Target, an ArsR family transcriptional regulator from Archaeoglobi: MSKWEEFSHSIDSSREYHERYHRALNNPKRREILKLLASGLSEDEIIRKLGLSRAEFDYHIQILIQGFCLERKDGRLVLTKEGNIINYL

Starting antibody Fv: VH: EVQLQQSGAELVKPGASVKLSCTASGFSFIGSQFHWVKQRPEQGLEWIGRIIPEYGSTKYDPKFQGKATITADTSSNTAYLQLSSLTSEDTAVYYCARGDNLEYWGQGTTLTVSS VL: DIVLTQSQKFMSTSVGDRVSVTCKASQNVYDELAWYQQKPGQSPKALIYSADTRQSGVPDRFTGSGSGTDFTLTISNVQSEDLAEYFCQQNVIDPLTFGGGTKLEIK

The two are predicted to dock like this:
Amino acid sequence: MSKWEEFSHSIDSSREYHERYHRALNNPKRREILKLLASGLSEDEIIRKLGLSRAEFDYHIQILIQGFCLERKDGRLVLTKEGNIINYL
Amino acid sequence: EVQLQQSGAELVKPGASVKLSCTASGFSFIGSQFHWVKQRPEQGLEWIGRIIPEYGSTKYDPKFQGKATITADTSSNTAYLQLSSLTSEDTAVYYCARGDNLEYWGQGTTLTVSS
Amino acid sequence: DIVLTQSQKFMSTSVGDRVSVTCKASQNVYDELAWYQQKPGQSPKALIYSADTRQSGVPDRFTGSGSGTDFTLTISNVQSEDLAEYFCQQNVIDPLTFGGGTKLEIK
Repeated sequence: MSKWEEFSHSIDSSREYHERYHRALNNPKRREILKLLASGLSEDEIIRKLGLSRAEFDYHIQILIQGFCLERKDGRLVLTKEGNIINYL
Repeated sequence: EVQLQQSGAELVKPGASVKLSCTASGFSFIGSQFHWVKQRPEQGLEWIGRIIPEYGSTKYDPKFQGKATITADTSSNTAYLQLSSLTSEDTAVYYCARGDNLEYWGQGTTLTVSS
Repeated sequence: DIVLTQSQKFMSTSVGDRVSVTCKASQNVYDELAWYQQKPGQSPKALIYSADTRQSGVPDRFTGSGSGTDFTLTISNVQSEDLAEYFCQQNVIDPLTFGGGTKLEIK
């Protein structure tokens, strides 16, 4: 069961989920991070490609995790089903 | 093209309430946020709050808690701002804005609170 | 609340010039900073979001830069239609807050 599925069992949790998800996707750099991760780029490659500082990257990763788009497993970023929304459409 | 049409100017007395509206037209807007922003003549912009109409989820600046109530009607693509217990401090132009990044703005509604 | 300070309330320039509008945040806003243009008698229009990303349809003579607490909107080759007030806005923490604005006059 995904963290999203566990989190969204109540009406208050459902509203919180949608707000976190909207925030996760409201910045073009966060959307690009998701696309680049889906394409197999490493964290260092993404930082260089987007011209981010480490602090900015870590901030955006935190927002993406809070928005259920990414997880850390054994120190590695893993794209969730929710984060692999390729169309953003 | 997305357009935001706001309700007309209001002249009201102190102590009254008013309900302003903002209707989106054009192509569909799904999953987007509506925001309300206050602008006074010689002051900057103040964010009042937002709503995600599909879920009824709202957030407010604490300064507007108890003053402002934001609602939406998804069937008519309309967001509303209700202001209660009006005072002269509420005299302003009120804008609705649409999009997670406030991409689209309505034309504004002038509210004048005068005895 | 995050306070955004635009230290220059008024600026005057000429067509063809390069002008920079500054915005300073009271705390780290990373790259979550937007710029809006409001021409006289009009509603605000989105110009820049995420510090440096232009909205669709915005001419490339408008450039956003900066991160953290110090941000700049630069207008190259200023045109007469750029007469407006310019506002910064942060989207890191609710409530969303705006800078006090900078009025750009064209001579």

The site is a largely helical surface spanning Ser14 to Arg31 and Ala55 to His60. VH faces Arg15, His18, Glu19, His22 and Asn26, while VL faces Arg23, Asn27 to Arg30, Glu56, Tyr59 and His60. Numbering is sequential along each chain, and residues without a VH or VL label belong to the target. All structures and binding effects are computed, not measured. Each variant is compared with the baseline, the best design up to that point.

The VH S57T + VL L33F variant is predicted to bind about as well as the starting design, which remains the baseline. In CDR-H2, VH Ser57 packs against Arg15 and Glu19 and hydrogen-bonds to the latter, whereas threonine only grazes them. Neither side chain at VL 33 makes lasting target contact.

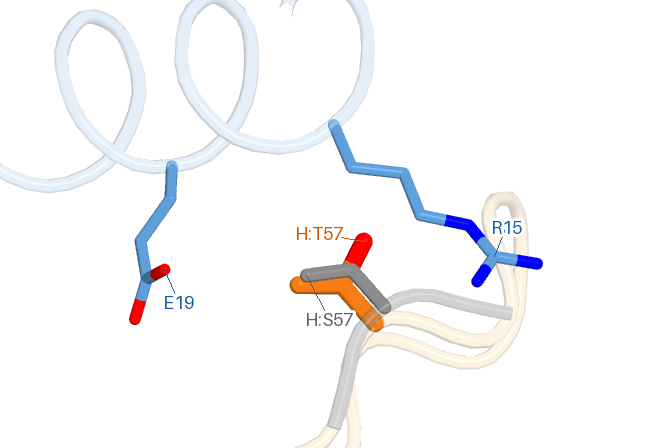
VH S57T beside Arg15 and Glu19, with the old side chain gray, the new one orange and target residues blue. These views use one predicted model apiece and draw its polar contacts as dashes; the description keeps to bonds found in a majority of the models.

The VL D52Q + T53Y variant gains predicted affinity and becomes the baseline. In CDR-L2, glutamine gives up the salt bridge from VL Asp52 to Lys29, and VL Asp31 loses its own bridge to that lysine. VL Tyr53 rests on Pro28, as threonine does. An aromatic face suits a proline ring and may outweigh these losses, although the substitutions are not separated.

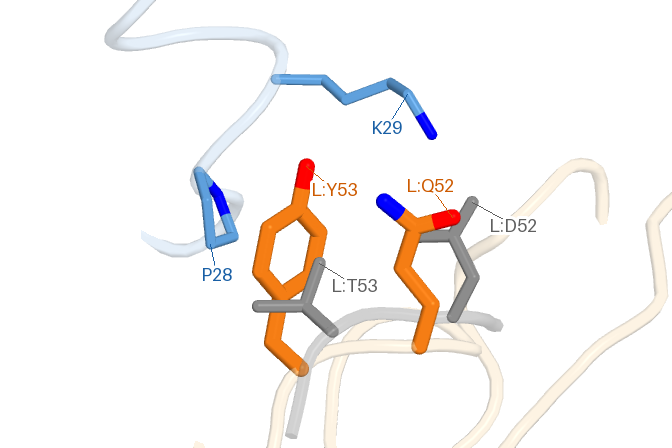
VL D52Q + T53Y with Pro28 and Lys29.

Taken together, VH Y55E + VL V92F appear to favor binding strongly in the model, and both are carried forward. VH Glu55 keeps tyrosine's packing and hydrogen bond with His18 but loses a backbone hydrogen bond to Arg15. In CDR-L3, VL Phe92, like valine, meets Tyr59 and hydrogen-bonds to Arg23 through its backbone. An acid near Arg15 or broader aromatic packing could account for the gain.

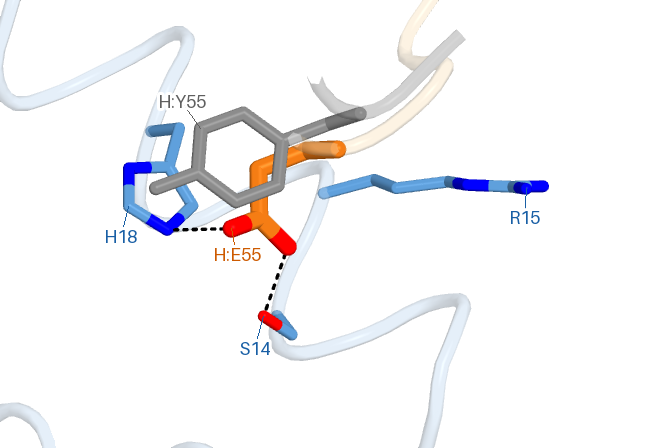
VH Y55E with Ser14, Arg15 and His18.

For VH I52V + VL Y30K, predicted binding is far weaker, and the baseline stands. VH Ile52 lies against His18, Glu19 and His22, and VL Tyr30 against Tyr59. The variant cannot be placed reliably, so shortening the isoleucine and trading a ring for a positive charge are both possible causes.

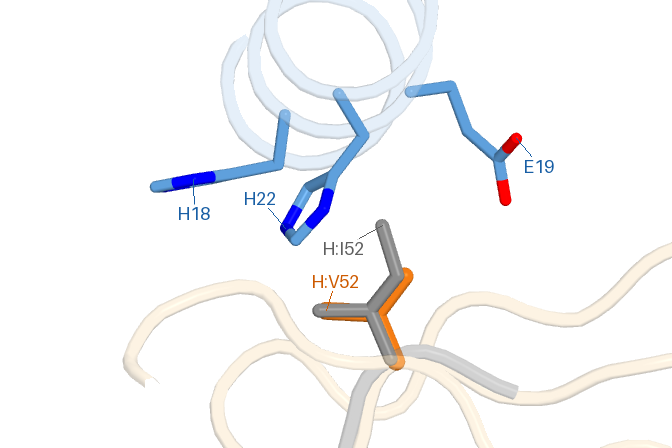
VH I52V overlaid on the baseline pose, with His18, Glu19 and His22.

The VH E55R + VL Q52D variant loses predicted affinity and is set aside. VH Arg55 still touches His18 but lacks glutamate's hydrogen bond, and its charge may be unwelcome near Arg15. Restoring the salt bridge from VL Asp52 to Lys29 does not yield a net gain.

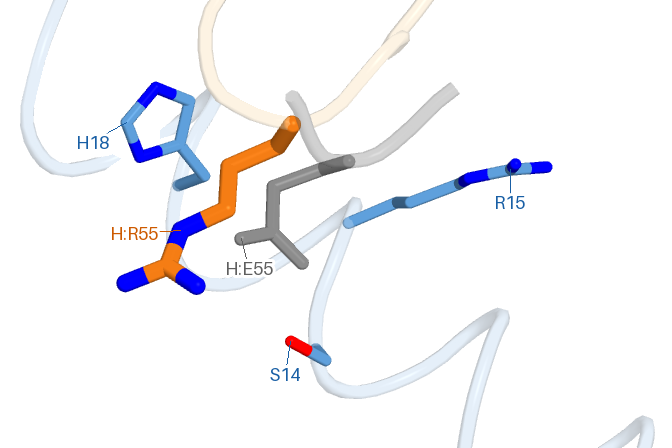
VH E55R with Ser14, Arg15 and His18.

On its own, VL E32V strongly disfavors modelled binding and is rejected. In CDR-L1, VL Glu32 forms a salt bridge with Arg30, hydrogen-bonds to Asn27 and Tyr59, and packs against Tyr59. Valine can supply none of those polar interactions, which probably explains why no dependable pose emerges.

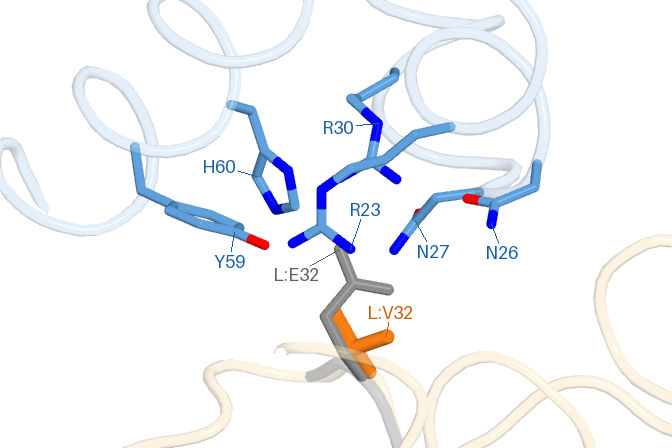
VL E32V overlaid on the baseline pose, with Asn27, Arg30 and Tyr59 among the surrounding residues.

With VH Q33A, the binder is expected to bind better, and this becomes the baseline. In CDR-H1, VH Gln33 only brushes Glu19 and His22, and alanine makes no persistent contact. VH Asp100 gains a backbone hydrogen bond to Asn26, while VH Ile52 loses contact with His22, and VH Ser57 and VH Lys59 each lose an interaction with Glu19. Removing a poorly engaged side chain may let the loops settle, but the contacts alone do not explain the gain.

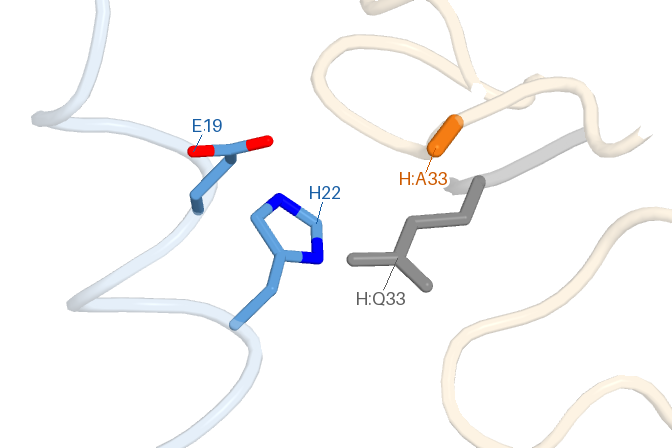
VH Q33A with Glu19 and His22.

The VL Y53H variant loses computed affinity, so tyrosine stays. Both rings pack against Pro28. The smaller, more polar imidazole may simply cover the proline less well.

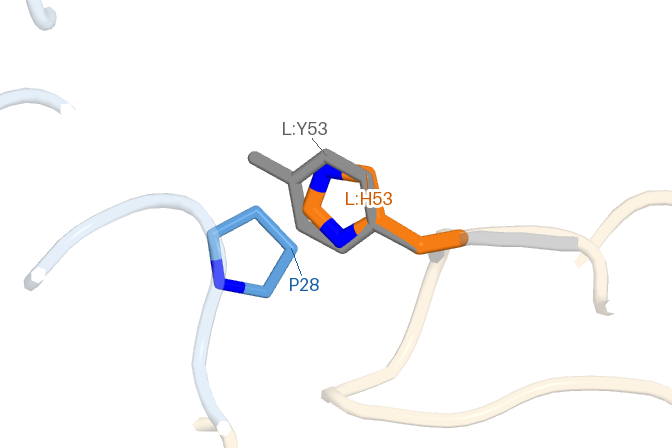
VL Y53H with Pro28, the baseline binder overlaid on the new pose.

Together, the reversions VH E55Y + VL Y53T are predicted to disfavor binding strongly, and neither is kept. VH Tyr55 touches His18 but lacks the contact with Arg15 and the hydrogen bond to the His18 backbone that glutamate now makes. VL Thr53 leaves Pro28 and only skims Lys29. The pose shifts, and VH Asp100 disengages from His22.

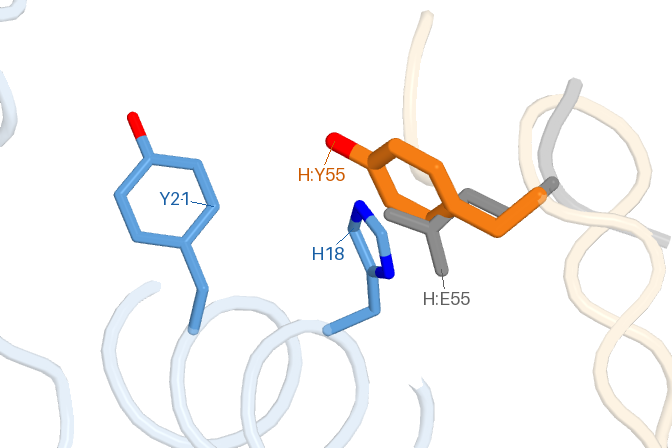
VH E55Y with His18 and Tyr21, the baseline binder overlaid on the new pose.

For VH I30V + VL D31G, expected binding is much poorer, leaving the baseline unchanged. VH Ile30 has only marginal contact with His22, whereas VL Asp31 hydrogen-bonds to Asn27 and again pairs with Lys29. The variant's placement is uncertain, but loss of the carboxylate seems the likelier cause.

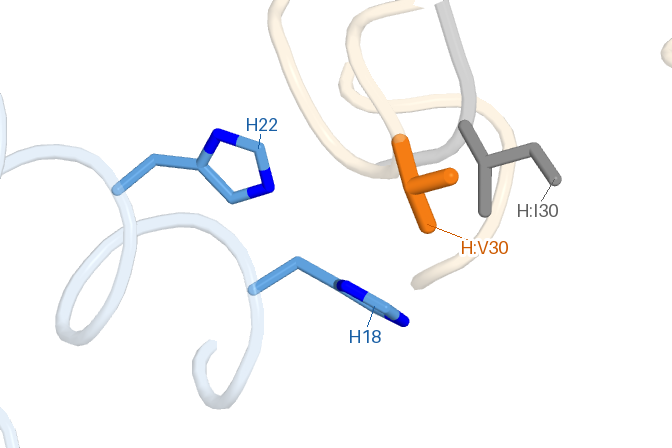
VH I30V overlaid on the baseline pose, with His18 and His22.

The VH D100G + VL Y30Q variant loses much of its predicted affinity and is discarded. In CDR-H3, VH Asp100 packs against and hydrogen-bonds to His22, while VL Tyr30 lies against Glu56 and Tyr59. Glycine removes one side chain and glutamine replaces the other's ring. With no trustworthy pose, their effects cannot be apportioned.

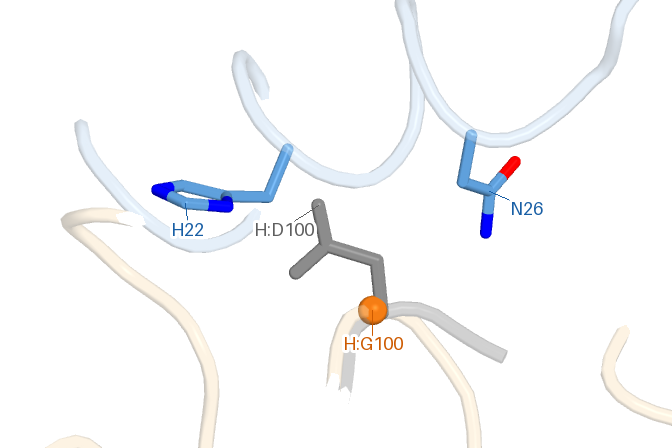
VH D100G overlaid on the baseline pose, with His22 and Asn26.

Taken alone, VL D31S appears strongly unfavorable in the model and is not adopted. No well-defined complex is obtained. Serine can hydrogen-bond, but it is shorter than aspartate and uncharged, suggesting that the reach to Asn27 or the salt bridge to Lys29 matters.

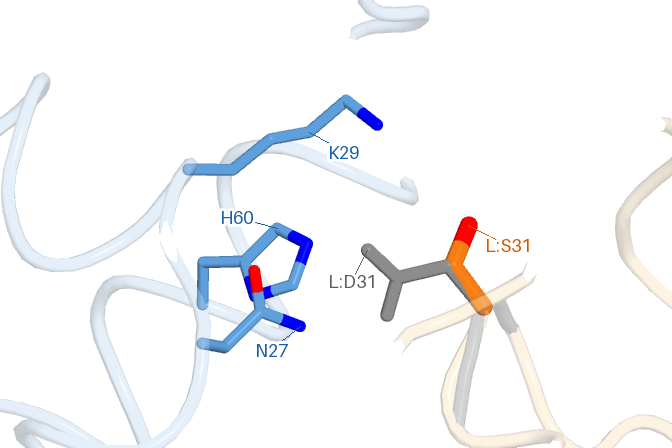
VL D31S overlaid on the baseline pose, with Asn27, Lys29 and His60.

With VL Y30D + D31N, predicted binding is far worse, and the baseline holds. The pose is again unresolved. The pair removes the ring beside Tyr59 and moves the negative charge one position along CDR-L1, plausibly away from Lys29 and toward a repulsive Glu56.

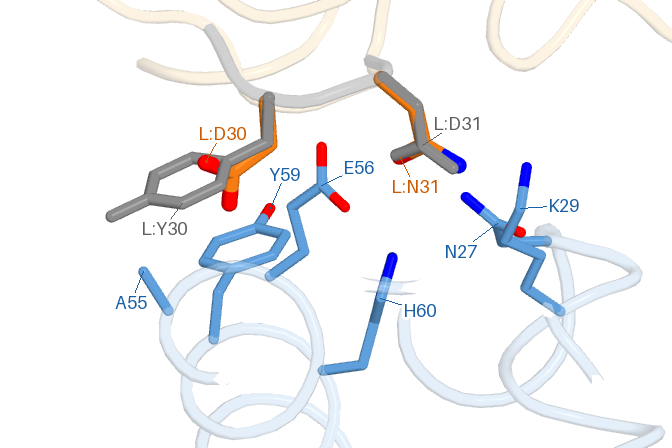
VL Y30D + D31N overlaid on the baseline pose, with Asn27, Lys29, Glu56 and Tyr59 among the surrounding residues.

The VL Y30A + Y49Q variant drops sharply in computed affinity and is not retained. It removes two aromatic contacts, that of VL Tyr30 with Glu56 and Tyr59 and that of the framework residue VL Tyr49 with Pro28. Either loss could explain the absence of a reliable binding mode.

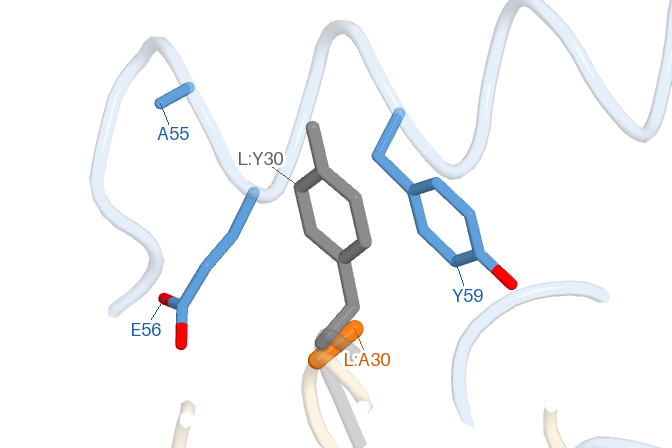
VL Y30A with Ala55, Glu56 and Tyr59.

In combination, VH N101A + VL F92V strongly disfavor predicted binding and are rejected. VH Asn101 packs against Asn26 and hydrogen-bonds to its backbone, whereas alanine scarcely reaches it, and VH Asp100 also loses its bond to Asn26. VL Val92 holds neither of phenylalanine's contacts, with Arg23 and Tyr59. Both CDR3 loops thus appear to loosen.

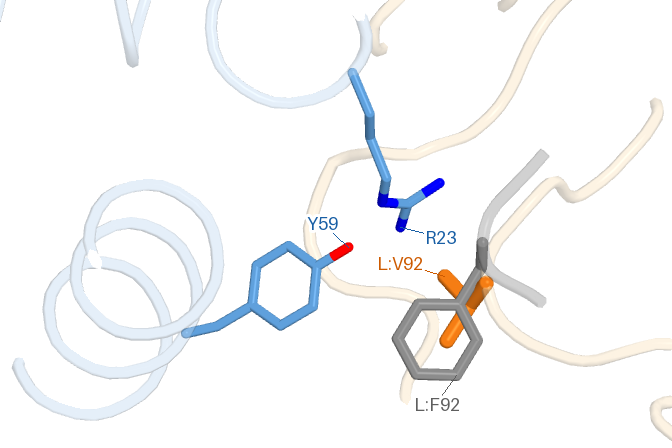
VL F92V with Arg23 and Tyr59.

For VH N101S + VL Y53F, modelled binding is much weaker, and the baseline is kept. Serine may be too short to bond to the Asn26 backbone, while phenylalanine retains a ring for Pro28 but lacks the hydroxyl. The model settles on no clear pose, so neither substitution can be singled out.

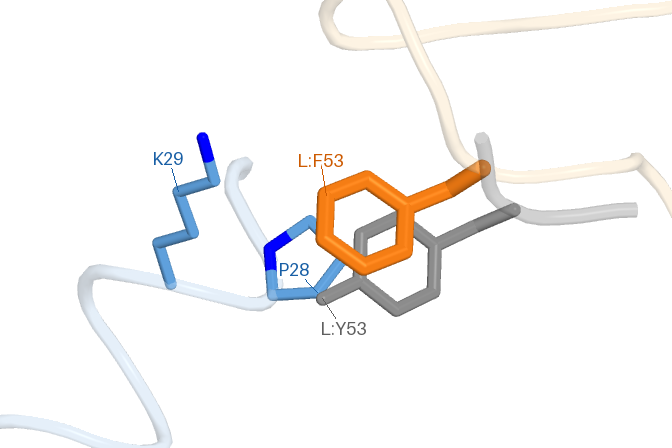
VL Y53F with Pro28 and Lys29.

The VL D31N + Y53L variant suffers a large loss of predicted affinity and is dropped. Asparagine preserves aspartate's shape without the charge that pairs with Lys29, and leucine offers Pro28 no aromatic face. Either may contribute, and the variant's position on the target is undetermined.

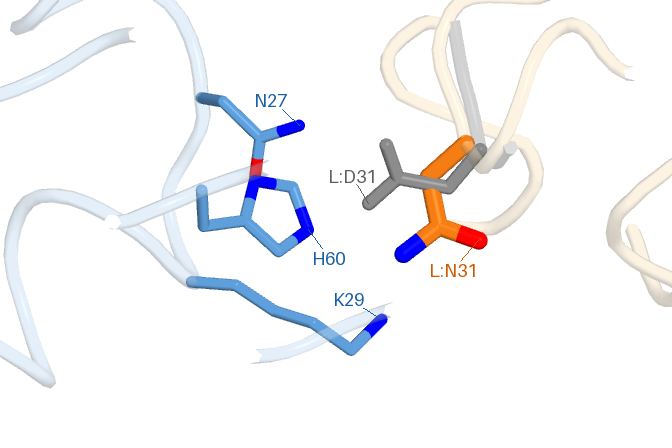
VL D31N overlaid on the baseline pose, with Asn27, Lys29 and His60.

The best design carries VH Q33A + Y55E and VL D52Q + T53Y + V92F. It has a confidently modelled interface and is predicted to bind far better than the starting Fv.

Final sequence: VH: EVQLQQSGAELVKPGASVKLSCTASGFSFIGSAFHWVKQRPEQGLEWIGRIIPEEGSTKYDPKFQGKATITADTSSNTAYLQLSSLTSEDTAVYYCARGDNLEYWGQGTTLTVSS VL: DIVLTQSQKFMSTSVGDRVSVTCKASQNVYDELAWYQQKPGQSPKALIYSAQYRQSGVPDRFTGSGSGTDFTLTISNVQSEDLAEYFCQQNFIDPLTFGGGTKLEIK

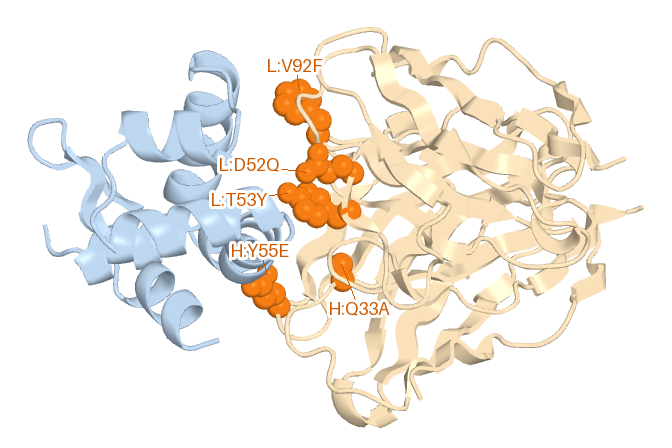
The final complex, with the target pale blue, the binder pale orange and side chains that differ from the start as orange spheres.

The predictions favor acidic side chains at VL 31 and VL 32, facing Lys29 and Arg30, a tyrosine at VL 53 over Pro28, and alanine rather than glutamine at VH 33. Single substitutions support each of these preferences.

Paired substitutions suggest, less directly, aromatic rings at VL 30 and VL 92 against Tyr59 and at VL 49 against Pro28. They also favor the hydrogen-bonding VH Glu55, VH Asp100 and VH Asn101 at His18, His22 and Asn26, respectively. In the final model, VH Ile52 packs against Glu19, which forms salt bridges with VH Arg50 and VH Lys59.

The changes to avoid are neutralizing the CDR-L1 acids, shrinking or removing the aromatic rings, shortening the CDR-H3 contact residues and, probably, placing a positive charge at VH 55. Not every salt bridge needs preserving, since the best design does without the one from VL 52 to Lys29.